The target is a putative Se/S carrier protein-like domain-containing protein from Eubacteriales.

Target sequence: MPYQETFDILSFRSRQHALHFAQILQDQGIPTQVMSTPKEVAVGCGLSLRFSPYMTGRILPLCRQYNTPVIGCYHVARMGANTIITRIPL

Starting nanobody, numbered sequentially along the chain: QVQLVESGGGLVQAGGSLRLSCAASGFTVIDYNMAWFRRAPGKEREFVAAIAAGKNIMFYTDSVKGRFTISRDHAKNTVSLQMNSLRPEDTAVYYCAAGRGDAVSFDEDGWDYWGQGTRVTVSA

Predicted starting complex, target first:
């Protein structure tokens, strides 16, 4: 069976905004991981936060609360050599 | 002299399936980001699905995920959209688009070439 990996990402307009929001989420006890934005998704600063899709419902309201400039939010599913990306409404 | 020609549209009942095809000439589809957009009556053209140039990375709008599948056929130089579990709200003119660049755009402004469209009507 092909390996399956699913996660959500939030991409940012600047590196400073990405790292600052990552700290906000860590202070809230929300697990996230800084990663390079997949080049097929968006440009901006090239950094994204990766997190469990279960946490997206907590993360997006915080993003709005802190007025963090974001480019987009995406659901990523990887199955073997295939990647499926779904844009999540902000 | 790039051309994109869509086909496969028609009338189908809700719950049914339809397969759209986009024949490309003047370029090789694997070298381009390829997409499907749609325009519902009275609405703006919106992103449906895309496949990244040279990679098995597929993009979908949330409302079609799990129901629609984008694919390409290098030998026939076509891109297809398999549409399953169709709903009346999927009624639209569907357009094929092509673009060069590293990123797939969800906005229509990010695409260089467009087909003339194929009509899909989904009846209740």
């Amino acid at each position: 069976m092909p390996y399956q990996e699913t996660f959500d990402i939030l991409s940012f307009r600047s590196r400073q905004h990405a790292l600052h929001f990552a700290q906000i989420l860590q202070d809230q006890g929300i697990p996230t991981q800084v990663m390079s934005t997949p080049k097929e998704v968006a440009v901006g600063c090239g950094l994204s936060l990766r997190f469990s899709p279960y946490m997206t419902g907590r993360i997006l309201p915080l993003c709005r609360q802190y007025n963090t400039p974001v480019i987009g939010c995406y659901h990523v599913a990887r199955m073997g050599a295939n990647t499926i990306i779904t844009r999540i409404p902000l | 002299q790039v051309q994109l020609v869509e086909s496969g549209g028609g009338l189908v009942q809700a719950g049914g399936s339809l397969r759209l095809s986009c024949a490309a000439s003047g370029f090789t589809v694997i070298d381009y980001n390829m997409a499907w957009f749609r325009r519902a009556p009275g609405k703006e053209r919106e992103f449906v699905a895309a496949i990244a140039a040279g990679k098995n990375i597929m993009f979908y709008t949330d409302s079609v995920k799990g129901r629609f599948t984008i694919s390409r056929d290098h030998a026939k130089n076509t891109v297809s959209l398999q549409m399953n579990s169709l709903r009346p709200e999927d009624t639209a003119v569907y357009y094929c688009a092509a673009g060069r660049g590293d990123a797939v755009s969800f906005d229509e402004d990010g695409w260089d070439y467009w087909g003339q469209g194929t009509r899909v009507t989904v009846s209740a």

Every structure and binding outcome here is a computed prediction, with nothing measured experimentally.

Round 1 changes the binder's phenylalanine 59 to valine in CDR2 and phenylalanine 106 to asparagine in CDR3. The variant is predicted to bind far worse. Originally, Phe59 rests against the target's Glu40, Val41 and Ile85, and Phe106 against its Tyr74 and Arg87. Without the two rings the binder cannot be placed reliably, plausibly because too much packing surface is gone.

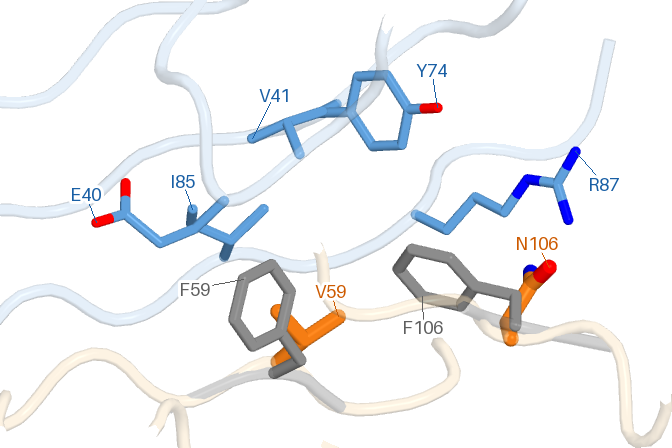
Val59 and Asn106 on the earlier pose near target Glu40, Val41, Tyr74, Ile85 and Arg87, with old side chains gray, new ones orange and target residues blue. The close-ups each come from a single predicted structure, whose polar contacts are dashed; a bond that most other predictions lack is treated as absent in the text.

Round 2 takes methionine 58 to glutamate and aspartate 102 to leucine, for a large predicted loss. Met58 touches target Asn82 and pairs its backbone with Thr83 and Ile85 of a target strand, while Asp102 only grazes the target. No dependable complex emerges; a charge beside that strand pairing may be costly.

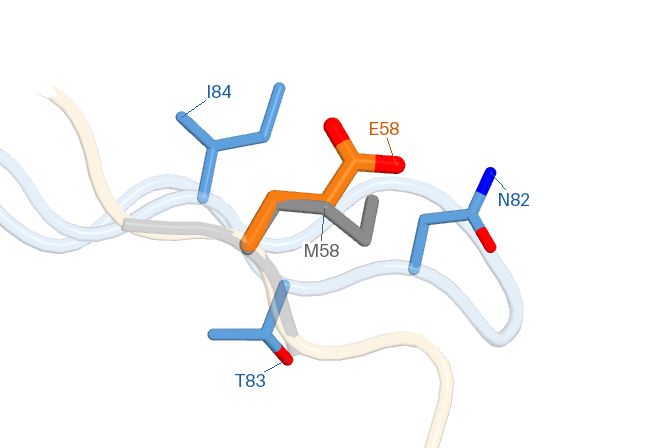
Glu58 overlaid on the earlier pose, beside target Asn82, Thr83 and Ile84.

In round 3, lysine 55 goes to asparagine and asparagine 56 to leucine. The calculation strongly disfavors the pair. Lys55 forms a salt bridge with target Glu40, although close to the target's like-charged Lys39, and Asn56 lies against target Asn82. Leucine may suit that polar neighbor poorly, but the new pose is too uncertain to tell.

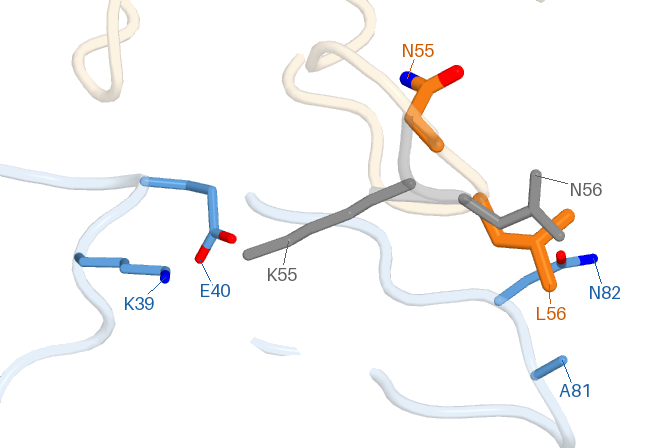
Asn55 and Leu56 on the earlier pose, with target Lys39, Glu40, Ala81 and Asn82.

Round 4 changes alanine 103 to arginine and valine 104 to lysine, and predicted binding falls sharply. Both original residues meet Glu40 in a target loop, Ala103 by packing and Val104 through a backbone hydrogen bond. Positive charges might seem natural partners for glutamate, yet no convincing pose results, perhaps because the long side chains crowd the loop.

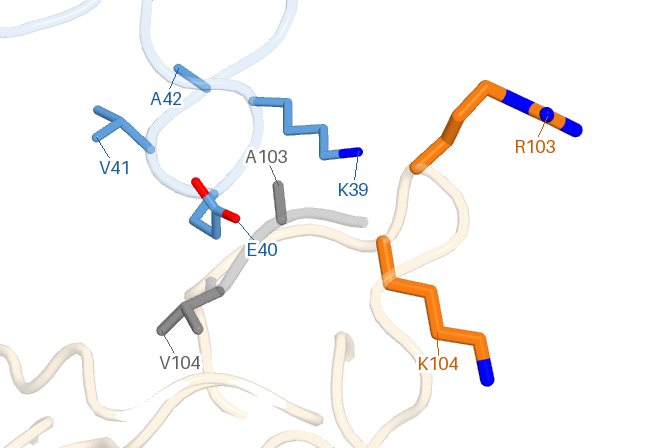
Arg103 and Lys104 on the earlier pose, along target Lys39 to Ala42.

Round 5 tries isoleucine 57 to arginine with phenylalanine 59 to histidine. This is heavily disfavored. Ile57 and Phe59 both cover target Ile85 and Glu40, so the polar replacements probably spoil a shared hydrophobic patch, though the variant gives no trustworthy structure to inspect.

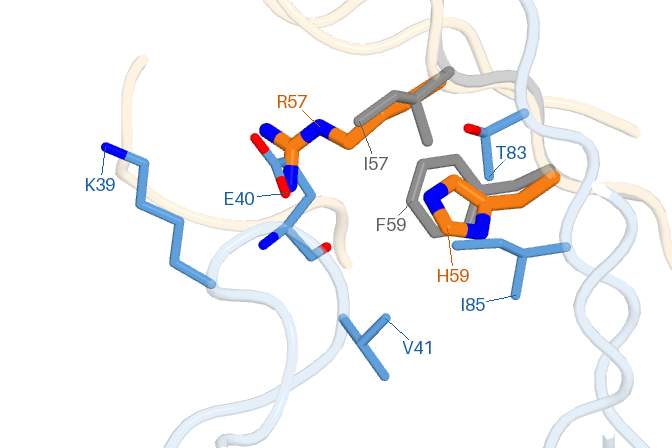
Arg57 and His59 on the earlier pose, near target Glu40, Val41, Thr83 and Ile85.

Round 6 changes isoleucine 57 to threonine and methionine 58 to tryptophan. The result is a predicted gain and becomes the parent sequence. Thr57 keeps target Glu40 and Thr83 but gives up Ile85, while the broad Trp58 ring adds target Ile84 and preserves the strand pairing. New backbone hydrogen bonds join Asp62 to target Arg87 and Val104 to target Ala42, and Lys55 loses both its salt bridge and its like-charged neighbor. The gain cannot be assigned to either change alone.

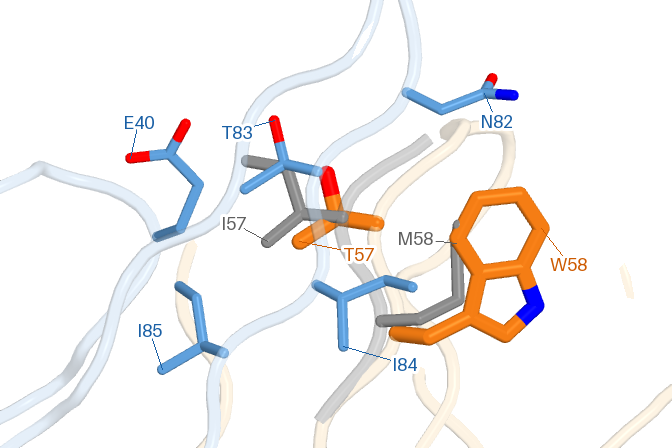
Thr57 and Trp58 with target Glu40 and Asn82 to Ile85.

In round 7, asparagine 56 to threonine comes with phenylalanine 106 to glutamine, and the design is predicted to bind much worse. In the parent, Asn56 touches target Asn82, and Phe106 sits among target Val41, Tyr74 and Arg87. Glutamine probably replaces that aromatic face poorly, but the binder's placement is unresolved.

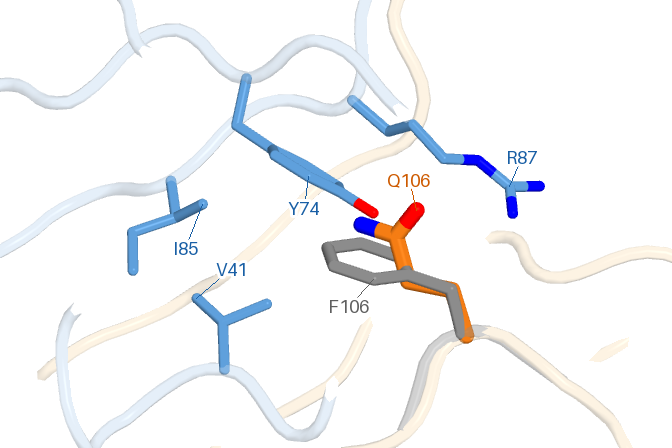
Gln106 on the earlier pose, among target Val41, Tyr74, Ile85 and Arg87.

Round 8 changes glycine 54 to arginine and asparagine 56 to arginine. The calculation favors this pair, and both are carried forward. Arg56 retains the packing against target Asn82 and the backbone bond to Thr83, and now also reaches target Ala81 and hydrogen bonds to Asn82. Arg54 makes no lasting contact, which points toward the long polar chain at 56 without isolating it.

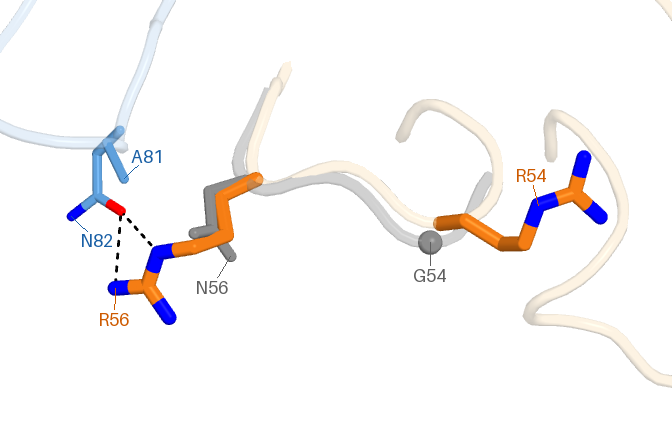
Arg54 and Arg56, shown with target Ala81 and Asn82.

Round 9 takes arginine 56 to histidine and serine 105 to leucine. A large predicted loss follows, with no reliable pose. Histidine may be too short to reproduce arginine's contacts with target Ala81 and Asn82, while leucine adds bulk where Ser105 only brushes target Ala42.

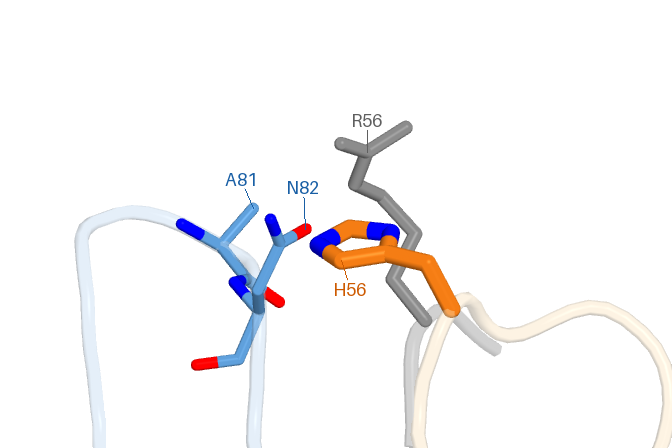
His56 on the earlier pose, beside target Ala81 and Asn82.

Round 10 changes threonine 57 to valine and glycine 110 to alanine. This design is predicted to bind better and becomes the parent sequence. Val57 touches target Glu40 and Thr83 just as threonine does, and position 110 makes no steady contact either way, so the contacts do not explain the gain. Exchanging a hydroxyl for a methyl may ease burial, or alanine may stiffen CDR3.

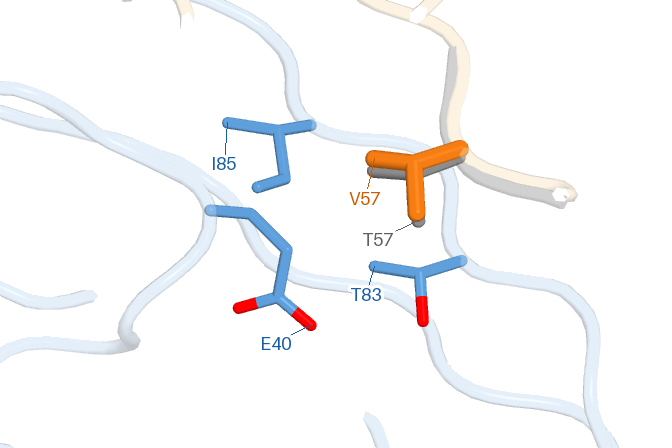
Val57 with target Glu40, Thr83 and Ile85.

Round 11 pairs aspartate 102 to threonine with phenylalanine 106 to methionine, and is strongly disfavored. Thr102 gains a hydrogen bond to target Glu40, Met106 gains a backbone bond to target Ile85, and Ala103 trades target Val41 for Glu40. However, the ring's packing against target Tyr74 and Arg87 disappears, and the added bonds apparently do not compensate.

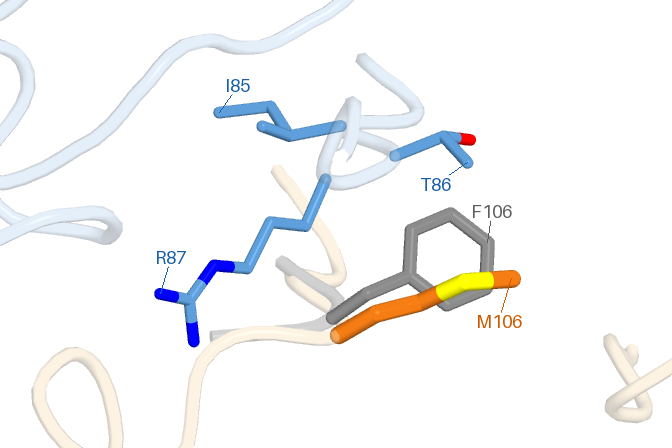
Met106 near target Ile85, Thr86 and Arg87, with the old binder overlaid on the new pose.

In round 12, alanine 52 goes to lysine and valine 104 to tyrosine. Predicted binding is far weaker. Val104 holds target Glu40 and Ala42 by backbone hydrogen bonds, whereas Tyr104 merely skims that loop, and Ala103 loses target Val41 and Ala42. The bulky ring may keep the backbones apart. Position 52 has no steady target contact, so any effect there is probably indirect.

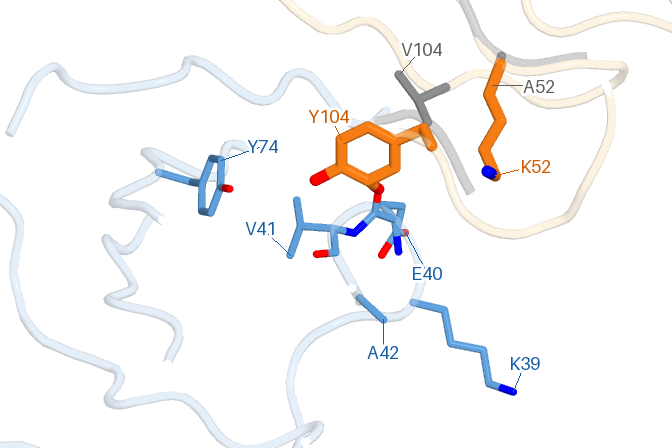
Lys52 and Tyr104, shown with target Lys39 to Ala42 and Tyr74.

Round 13 combines valine 57 to threonine with valine 104 to tyrosine, giving a predicted loss. Thr57 keeps the same target partners, but Tyr104 again lacks the backbone bonds and Ala103 slips off target Val41. A side chain can seemingly matter even where the contact runs through the backbone.

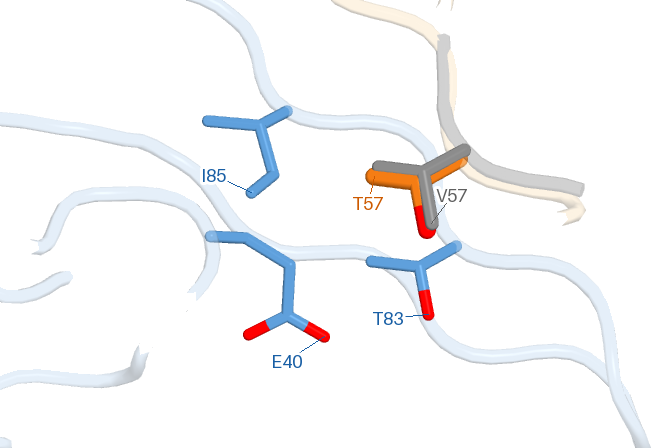
Thr57 beside target Glu40, Thr83 and Ile85.

Round 14 changes alanine 53 to glycine and valine 104 to tyrosine. The calculation puts it far below the parent sequence. Tyr104 now leans on target Glu40, but the backbone bonds and the contact between Ala103 and target Val41 are still missing. Neither residue at 53 consistently touches the target.

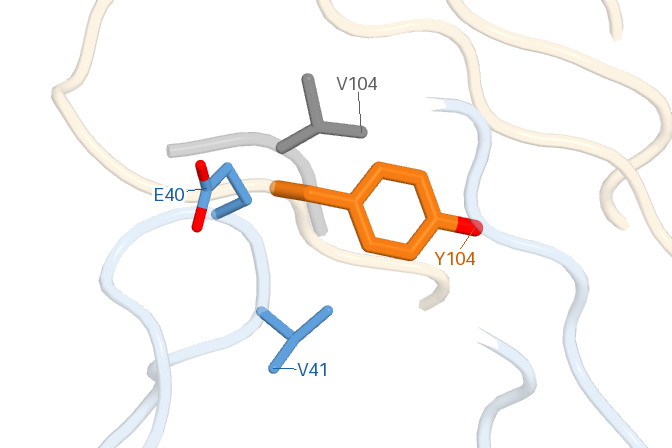
Tyr104 with target Glu40 and Val41.

Round 15 joins alanine 53 to glycine with valine 57 to threonine, for a large predicted loss. The contacts offer little explanation: position 57 keeps its partners, and Ala103 even adds target Glu40. Both Gly53 variants fare very poorly, suggesting that glycine loosens CDR2, though it is never tested alone.

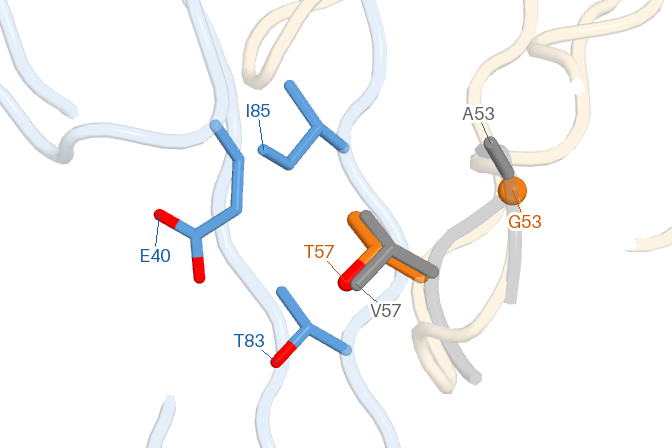
Gly53 and Thr57, shown with target Glu40, Thr83 and Ile85.

Round 16 takes tryptophan 58 to tyrosine and alanine 103 to arginine. The variant is predicted to bind worse. Tyr58 preserves the strand pairing and the packing against target Asn82 and Ile84, while Arg103 keeps target Val41 and Ala42 and adds Glu40. Nothing there accounts for the loss, although a smaller ring or the cost of confining arginine could contribute.

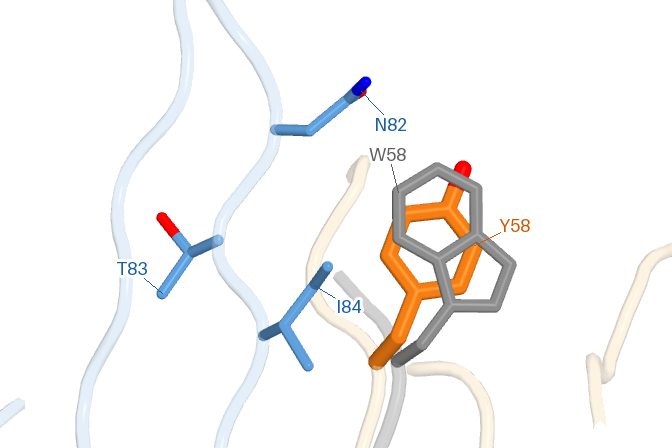
Tyr58 alongside target Asn82, Thr83 and Ile84.

In round 17, arginine 56 to tyrosine accompanies tryptophan 58 to asparagine. This is heavily disfavored, and no credible complex forms. The parent's side chains together span target Ala81, Asn82 and Ile84; asparagine offers much less surface than tryptophan, and tyrosine may miss arginine's hydrogen bond.

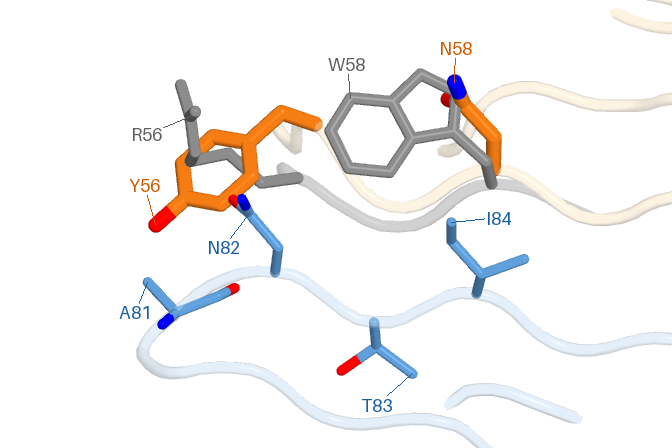
Tyr56 and Asn58 on the earlier pose, along target Ala81 to Ile84.

Round 18 changes valine 57 to isoleucine and phenylalanine 59 to proline. Predicted binding drops steeply, leaving the pose uncertain. Isoleucine already fits against valine's target partners, Glu40 and Thr83, in the starting design, so proline is the likelier cause. It removes the ring lying on target Glu40 and Ile85 and could distort the paired strand.

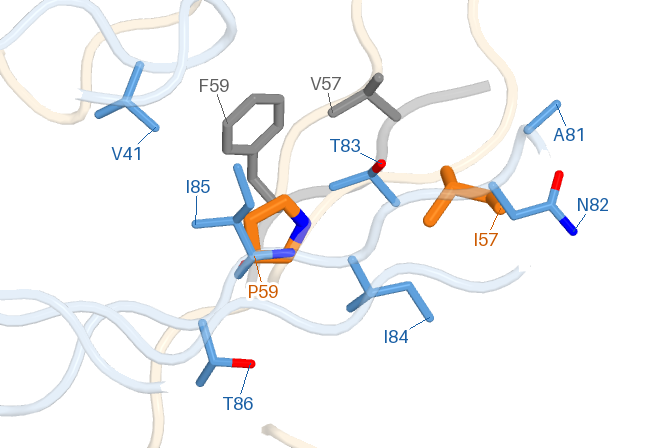
Ile57 and Pro59 on the earlier pose, with target Val41 and Ala81 to Thr86.

The best design overall comes from round 10 and is predicted to bind far better than the start. It carries Arg54, Arg56, Val57, Trp58 and Ala110, and its interface is modelled with confidence.

Final sequence: QVQLVESGGGLVQAGGSLRLSCAASGFTVIDYNMAWFRRAPGKEREFVAAIAARKRVWFYTDSVKGRFTISRDHAKNTVSLQMNSLRPEDTAVYYCAAGRGDAVSFDEDAWDYWGQGTRVTVSA

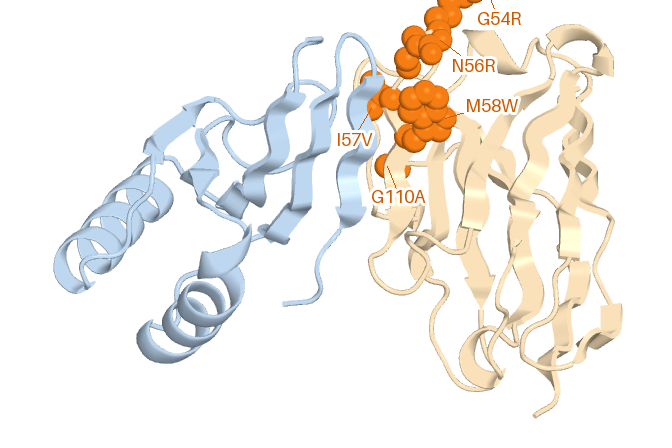
The whole final complex, target pale blue and binder pale orange, with side chains that differ from the start as orange spheres.

The predictions favor a binder that pairs its backbone with the target strand from Thr83 to Arg87, using positions 56, 58, 60 and 62. Along that pairing they favor a long hydrogen bond donor at 56, a compact nonpolar residue at 57, tryptophan at 58 and phenylalanine at 59. Framework Tyr60, Asp62 and Lys65 add packing against target Ile84, Pro89 and Thr86, respectively, but are never varied.

In CDR3, the preference is for small Ala103 and Val104 against the target's Glu40 to Ala42 loop, and an aromatic ring at 106 against its Tyr74 and Arg87. Disfavored designs lose either phenylalanine, put glutamate or asparagine at 58, add bulk at 103 or 104, or introduce glycine at 53 or proline at 59. Since the changes always come in pairs, each single-position preference remains an inference.